The target is a C1q domain-containing protein from oysters (Ostreidae).

Target sequence: MKKASAFKRSGIPEKARAADTPIAFYAYSSHTFPRPSDHFILNFDTIITNLGNGYHPHSGTFIAIRPGYYVFTWSFRIQRDAHISTELVVNDTPRGSVYYDATEKVDGNTGGTVVVHVNQGDEVFIRTTNTNYNLGDILSDNAGRTYFGGWLLS

Starting minibinder sequence: GSLLLVIDVELDDDNKVKVLDINVYRDGEEVDLKGVEIEAELIGPPSDDDKPQRIRVKLKDKETDDSVTFIAKLKKIGKVRRAIGKLD

Here is the predicted structure of the unmutated complex.
Amino acid sequence: MKKASAFKRSGIPEKARAADTPIAFYAYSSHTFPRPSDHFILNFDTIITNLGNGYHPHSGTFIAIRPGYYVFTWSFRIQRDAHISTELVVNDTPRGSVYYDATEKVDGNTGGTVVVHVNQGDEVFIRTTNTNYNLGDILSDNAGRTYFGGWLLS
Amino acid sequence: GSLLLVIDVELDDDNKVKVLDINVYRDGEEVDLKGVEIEAELIGPPSDDDKPQRIRVKLKDKETDDSVTFIAKLKKIGKVRRAIGKLD
């Protein structure tokens, strides 16, 4: 007898849908990732922007609440003499990767930007690649943040 | 429309579920969960950490007694487990 609440679809939405509710996020890490393993998902614990609440800081993943083409951008800073590769992954499929080798160099940032289509409910995250080639720490502080962000184009 | 659930949990040594965060979206917009009772429990016996377990998440509106239940696979991400559920 009792049915339908905020969860039931009645043909009348809980809230009249705004055509262009924005989806955008930007988060960075407040801490170093010491010697991350291969396929380590980077968790960006400090949220600056999370329109639509698609970025989930406990798991370090963005969940696409609406489908479409998104821009994703990320950067990571590695310690002196480190060499590390990271990749942006949609579900189980890498969609872009970036490598930096600081051997005999100072620490620094590198990063990437991709434009990809994602479906509703797809997860997007940044992880170290599975190369057995990664060495050293991923750093993040006021001098250079390790970060992840993105937004829906349409 | 559709409902999308995202839930982050921890499991203790007794496989008791602790909800860290939960979000529900209807037709691409977040649903307010104020006044909603949340129950989350594992389905089936524990397995290896690499083998996905499933979670049942029941949401009950305390005022209307209406409820919805999601069954979804958990993905282990460090010490956190995350599930994504969809209902059309």

Every structure and every effect on binding described here is computed by a predictive model, and none is measured.

## Candidate 1

In the binder, Ser2 grazes target Gln120, Arg26 hydrogen-bonds to the backbone of target Ala6 and Lys8, and Lys75 forms a salt bridge with target Glu123. What does S2D+R26D+K75Q do?

Prediction: The candidate is predicted to bind far worse, and no reliable bound arrangement emerges. Removing two interacting basic side chains is a plausible cause, though the changes cannot be judged separately.

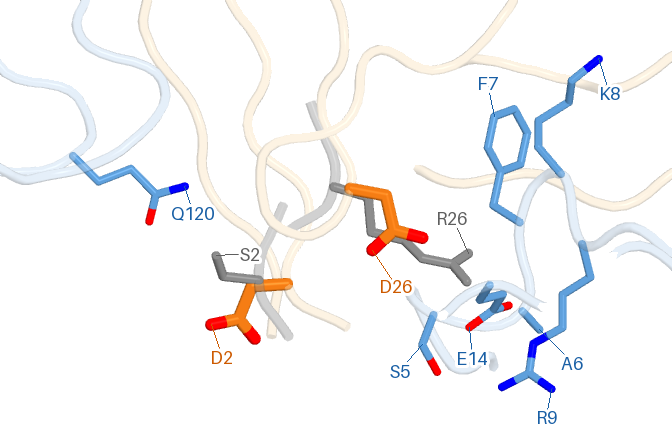
R26D and S2D with target Ala6, Lys8 and Gln120, showing old side chains in gray, new ones in orange and target residues in blue. Throughout, dashed lines are the polar contacts of just the one model drawn; some don't hold up in repeat predictions, and the text doesn't count them.

## Candidate 2

Binder Ile84 rests against target Ile63. How does I84A fare?

Prediction: It is predicted to bind worse. Ala84 makes no lasting contact with the target, probably because a methyl group is too short to cover this hydrophobic spot.

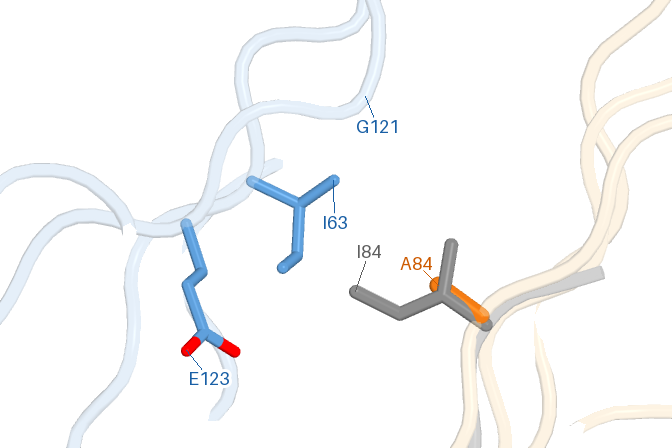
I84A with target Ile63, Gly121 and Glu123.

## Candidate 3

Binder Gly1 brushes target Arg9, Asp8 lies against target His58, and Val80 meets target His58 and Ser59. What follows from G1P+D8Q+V80E?

Prediction: Far worse binding is predicted. The binder cannot be placed with confidence, so its new contacts are unknown. A charge at the snug Val80 site may be unfavorable, but the other changes could also contribute.

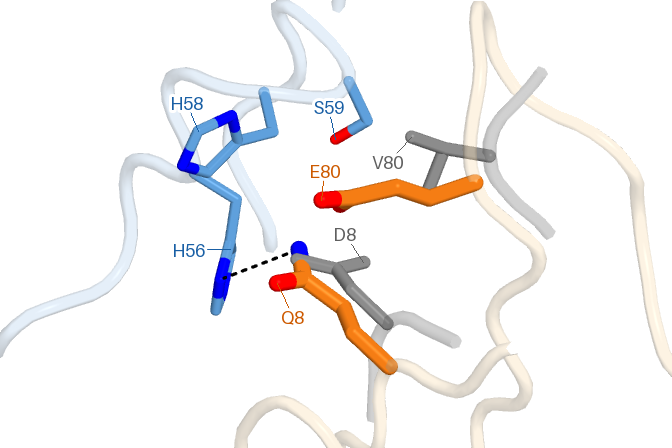
D8Q and V80E with target His56, His58 and Ser59.

## Candidate 4

Binder Ile77 sits against target Ile41 and Ser59. What is the effect of I77K?

Prediction: This candidate is predicted to bind far worse, even though Lys77 gains a salt bridge to target Glu123. Binder Lys75 and Arg82 already pair with that carboxylate, so another cation probably cannot repay the lost packing.

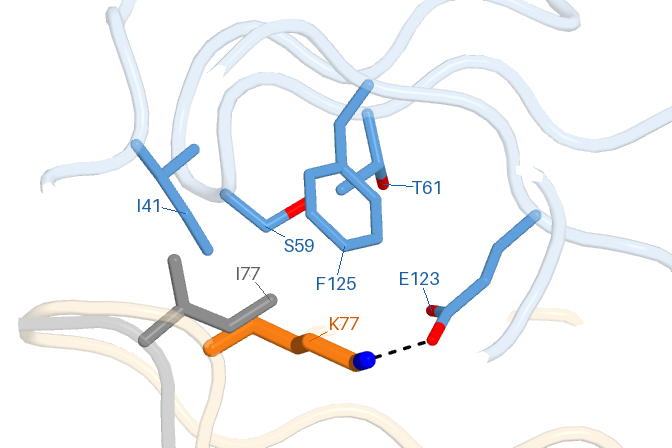
I77K with target Ile41, Ser59 and Glu123.

## Candidate 5

Thr64, in a binder loop, leans on target Ser5. What happens with T64D?

Prediction: The design is predicted to bind better and replaces the start as the parent sequence. Asp64 only skims target Lys3, Ala4 and Ser5, so direct contacts do not explain the gain. Attraction to the nearby lysine is one possibility.

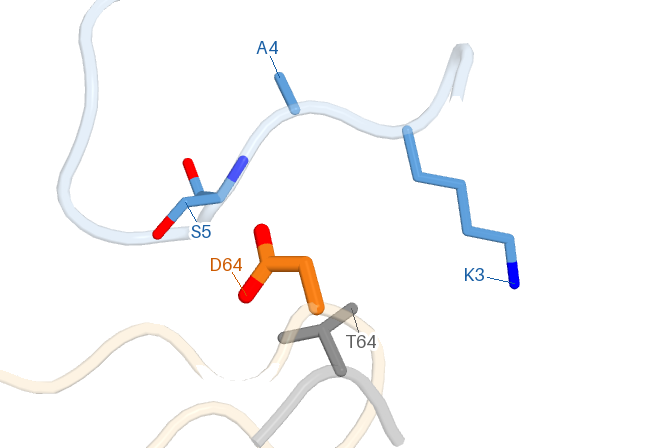
T64D with target Lys3, Ala4 and Ser5.

## Candidate 6

Binder Asp8 contacts target His58, Val68 contacts target Phe7, and Lys86 just reaches target Gln120. How does D8E+V68A+K86E compare with the parent sequence?

Prediction: Better binding is predicted, and all three changes are carried forward. Glu8 lies against target His56 and His58 and hydrogen-bonds to Ser59. Ala68 still meets target Phe7, and Glu86 hydrogen-bonds to target Gln120. Binder Asp66 also gains bonds to the target backbone from Ala6 to Lys8. The added hydrogen bonding may explain the gain, but no single change can be credited.

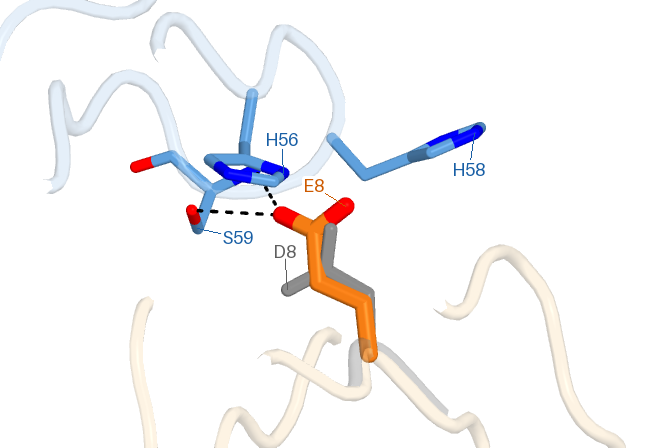
D8E with target His56, His58 and Ser59.

## Candidate 7

Binder Glu29 hydrogen-bonds to target Thr21 and pairs with Arg66, despite the like charge of target Asp20 nearby. Binder Arg82 engages target Ser59, Thr61 and Glu123, while binder Glu86 bonds to target Gln120. What does E29K+R82K+E86I do?

Prediction: It is predicted to bind far worse. Lys29 loses hold of the target, Ile86 merely grazes it, and Lys82 keeps the links to target Thr61 and Glu123. Charge reversal beside target Arg66 is a likely contributor.

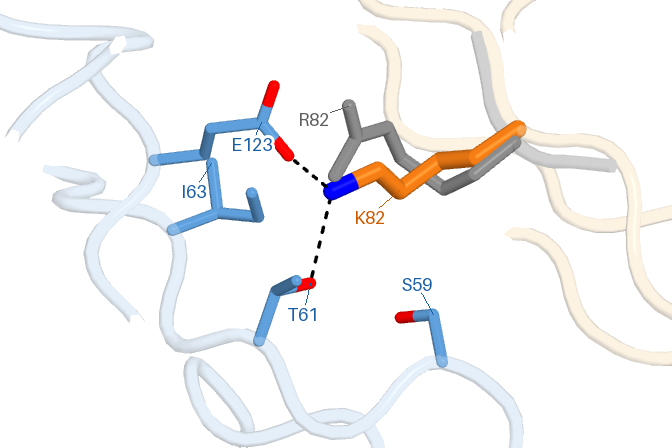
R82K with target Ser59, Thr61 and Glu123.

## Candidate 8

Binder Glu8 engages target His56, His58 and Ser59, binder Val80 shares the latter two, and binder Ser67 brushes target Phe7. What comes of E8D+S67L+V80E?

Prediction: The candidate is predicted to bind far worse, with no dependable placement on the target. Candidate 3 also contains V80E and behaves alike, which casts suspicion on that glutamate, although both candidates alter position 8 too.

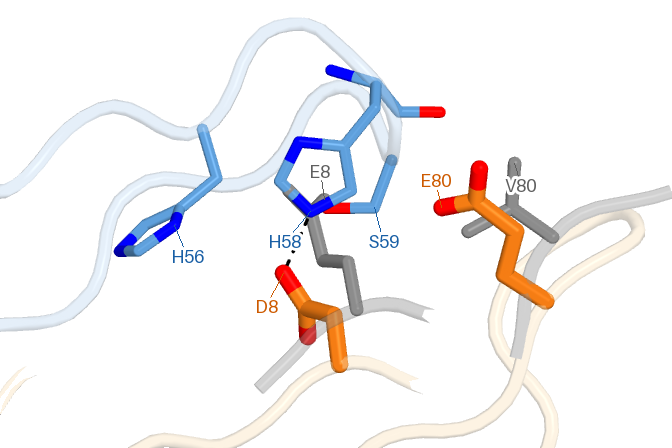
E8D and V80E with target His56, His58 and Ser59.

## Candidate 9

Binder Val6 nestles against target His56 and Ile63, while binder Asp65 and Ser67 lightly touch target Lys8 and Phe7, respectively. How does V6I+D65E+S67A fare?

Prediction: Binding is predicted to be worse. Ile6 and Ala67 keep the same partners, and Glu65 has no persistent one. Binder Glu8 loses some contact with target His58 and Ser59, but these small shifts offer no clear explanation.

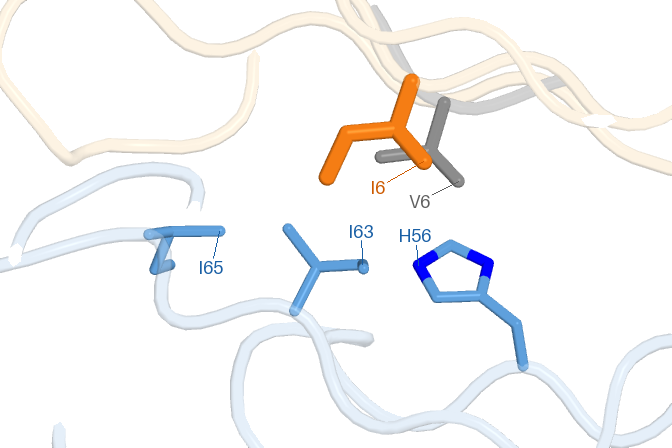
V6I with target His56, Ile63 and Ile65.

## Candidate 10

Binder Tyr25 hydrogen-bonds to the backbone of target Gly52 and Asn53 and rests on target Ile65. What is the effect of Y25L?

Prediction: The design is predicted to bind far worse. Leu25 still touches target Ile65, but its side chain cannot form hydrogen bonds. This suggests that the site needs the hydroxyl, held out by a rigid ring, as well as hydrophobic bulk.

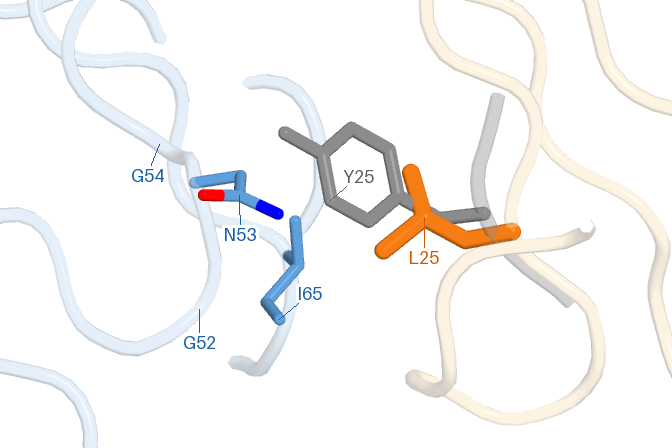
Y25L with target Gly52, Asn53 and Ile65.

## Candidate 11

Binder Leu4 contacts target Ile65 and Gly121, Ala68 contacts target Phe7, and Ile84 contacts target Ile63. What happens with L4F+A68V+I84V?

Prediction: It is predicted to bind about as well as the parent sequence, which is retained. Phe4 additionally reaches target Ile63 and Gln120, Val68 stays on target Phe7, and Val84 only grazes target Gly121. A gain at position 4 may offset a loss at 84.

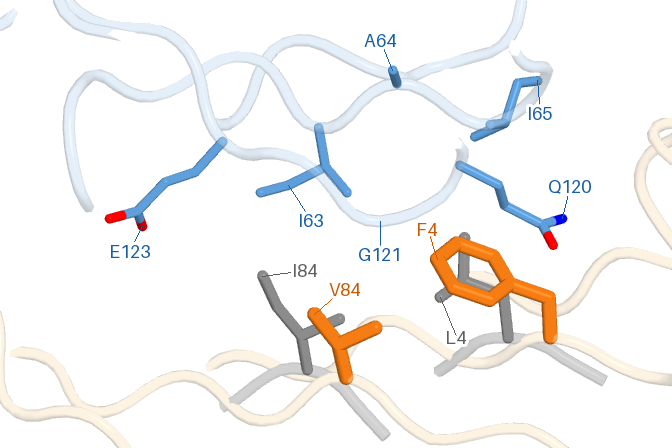
L4F and I84V with target Ile63, Ile65, Gln120 and Gly121.

## Candidate 12

Binder Asp21 skims target His58, Lys75 forms a salt bridge with target Glu123, and Glu86 bonds to target Gln120. What does D21E+K75M+E86T do?

Prediction: Far worse binding is predicted. Glu21 hydrogen-bonds to target His56, but Met75 and Thr86 both disengage. The lost salt bridge may matter, as in candidate 1, though neither candidate isolates it.

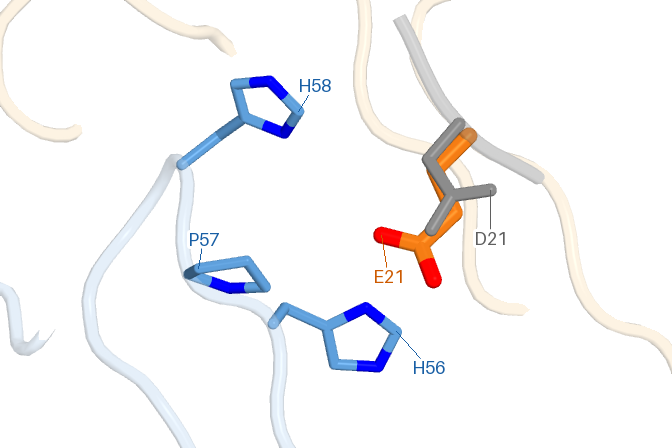
D21E with target His56, Pro57 and His58.

## Candidate 13

Binder Val24 has no stable target partner, Val80 sits against target His58 and Ser59, and Glu86 bonds to target Gln120. How does V24I+V80L+E86S compare?

Prediction: This candidate is predicted to bind worse. Leu80 keeps the same partners, while Ile24 and Ser86 have none. Binder Ile77 slips off target Ile41, and binder Arg82 off target Ser59, so the larger leucine may be disturbing its neighbors.

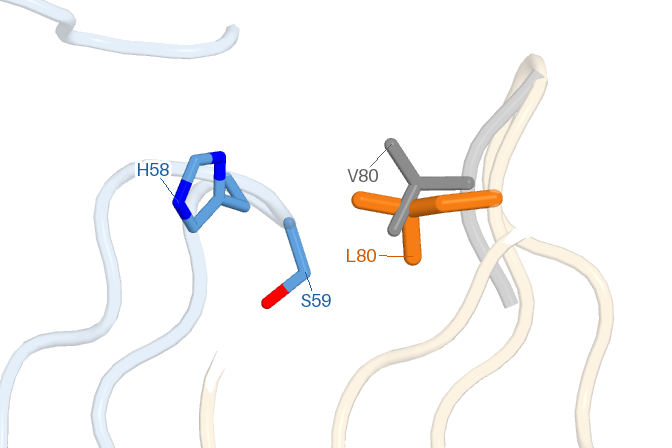
V80L with target His58 and Ser59.

## Candidate 14

Binder Leu4 touches target Ile65 and Gly121, the backbone of loop residue Gly28 bonds to target Arg66, and Glu86 bonds to target Gln120. What follows from L4F+G28Y+E86K?

Prediction: The candidate is predicted to bind better and becomes the parent sequence. Tyr28 keeps the backbone bond and lies against target Arg66, Pro67 and Gln120. Phe4 spreads over target Ile63, Ile65, Gln120 and Gly121, while Lys86 only brushes Gln120. Broader aromatic packing probably outweighs the lost hydrogen bond, though each change's share is unknown.

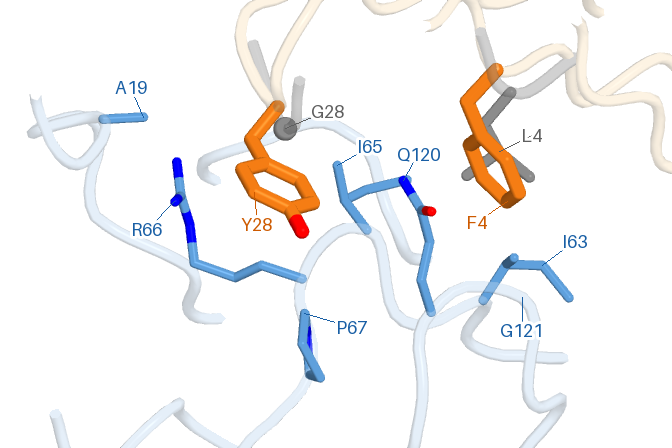
L4F and G28Y with target Ile63, Ile65, Arg66, Pro67 and Gln120.

## Candidate 15

Lys62, in a binder loop, makes no sustained contact with the target. What does K62G do?

Prediction: Predicted binding is essentially unchanged, and the parent sequence stays. Gly62 is likewise out of contact, which probably explains the indifference.

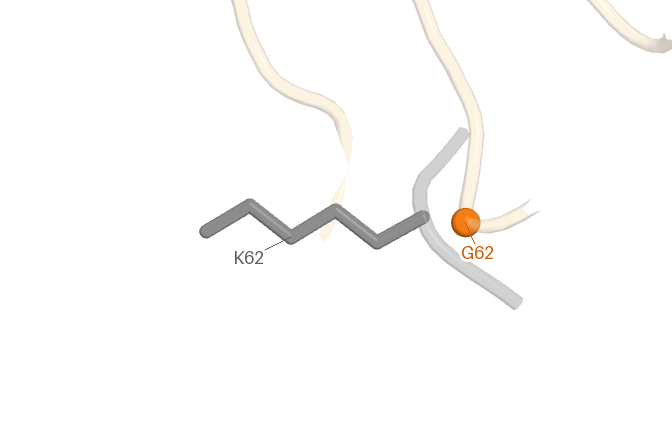
K62G, with no target residue near enough to draw.

## What the target wants

The best design is candidate 14, which carries L4F+D8E+G28Y+T64D+V68A relative to the start and is predicted to bind far better than it.

Final sequence: GSLFLVIEVELDDDNKVKVLDINVYRDYEEVDLKGVEIEAELIGPPSDDDKPQRIRVKLKDKEDDDSATFIAKLKKIGKVRRAIGKLD

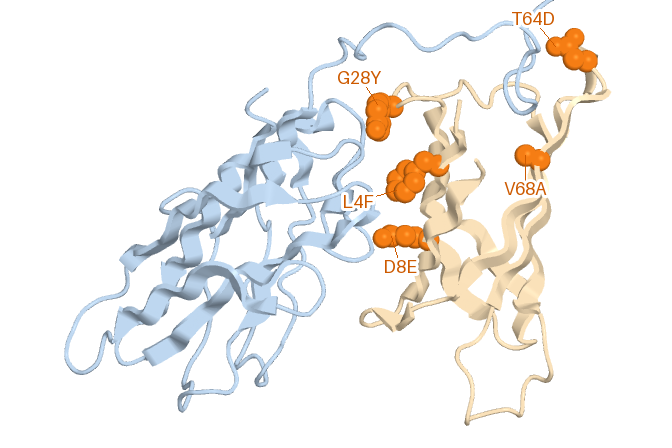
The final complex, with the target in pale blue, the binder in pale orange and side chains that differ from the start as orange spheres.

The predictions favor hydrophobic cover over target Ile63 and Ile65, supplied by binder Phe4, Val6, Tyr25 and Ile84, with Tyr28 extending it toward target Pro67. Single changes give the clearest support for a hydrogen-bonding tyrosine at binder position 25, isoleucines at 77 and 84, and aspartate at 64.

Evidence from combined changes is less certain. It favors a compact valine at binder position 80 and glutamate at 8 near target Ser59, an acid at 29 facing target Arg66, and basic residues at 75 and 82 facing target Glu123. In the final model, binder Arg26 and Asp66 also hold the target backbone from Ala6 to Lys8, while nonpolar binder residues including Val36, Leu59 and Ala68 surround target Phe7.

The predictions argue against shrinking binder Ile84 to alanine, replacing Tyr25 with leucine, or trading the packing of Ile77 for a salt bridge. More tentatively, they disfavor charge or extra bulk at 80, charge reversal at 26 or 29, and a neutral residue at 75.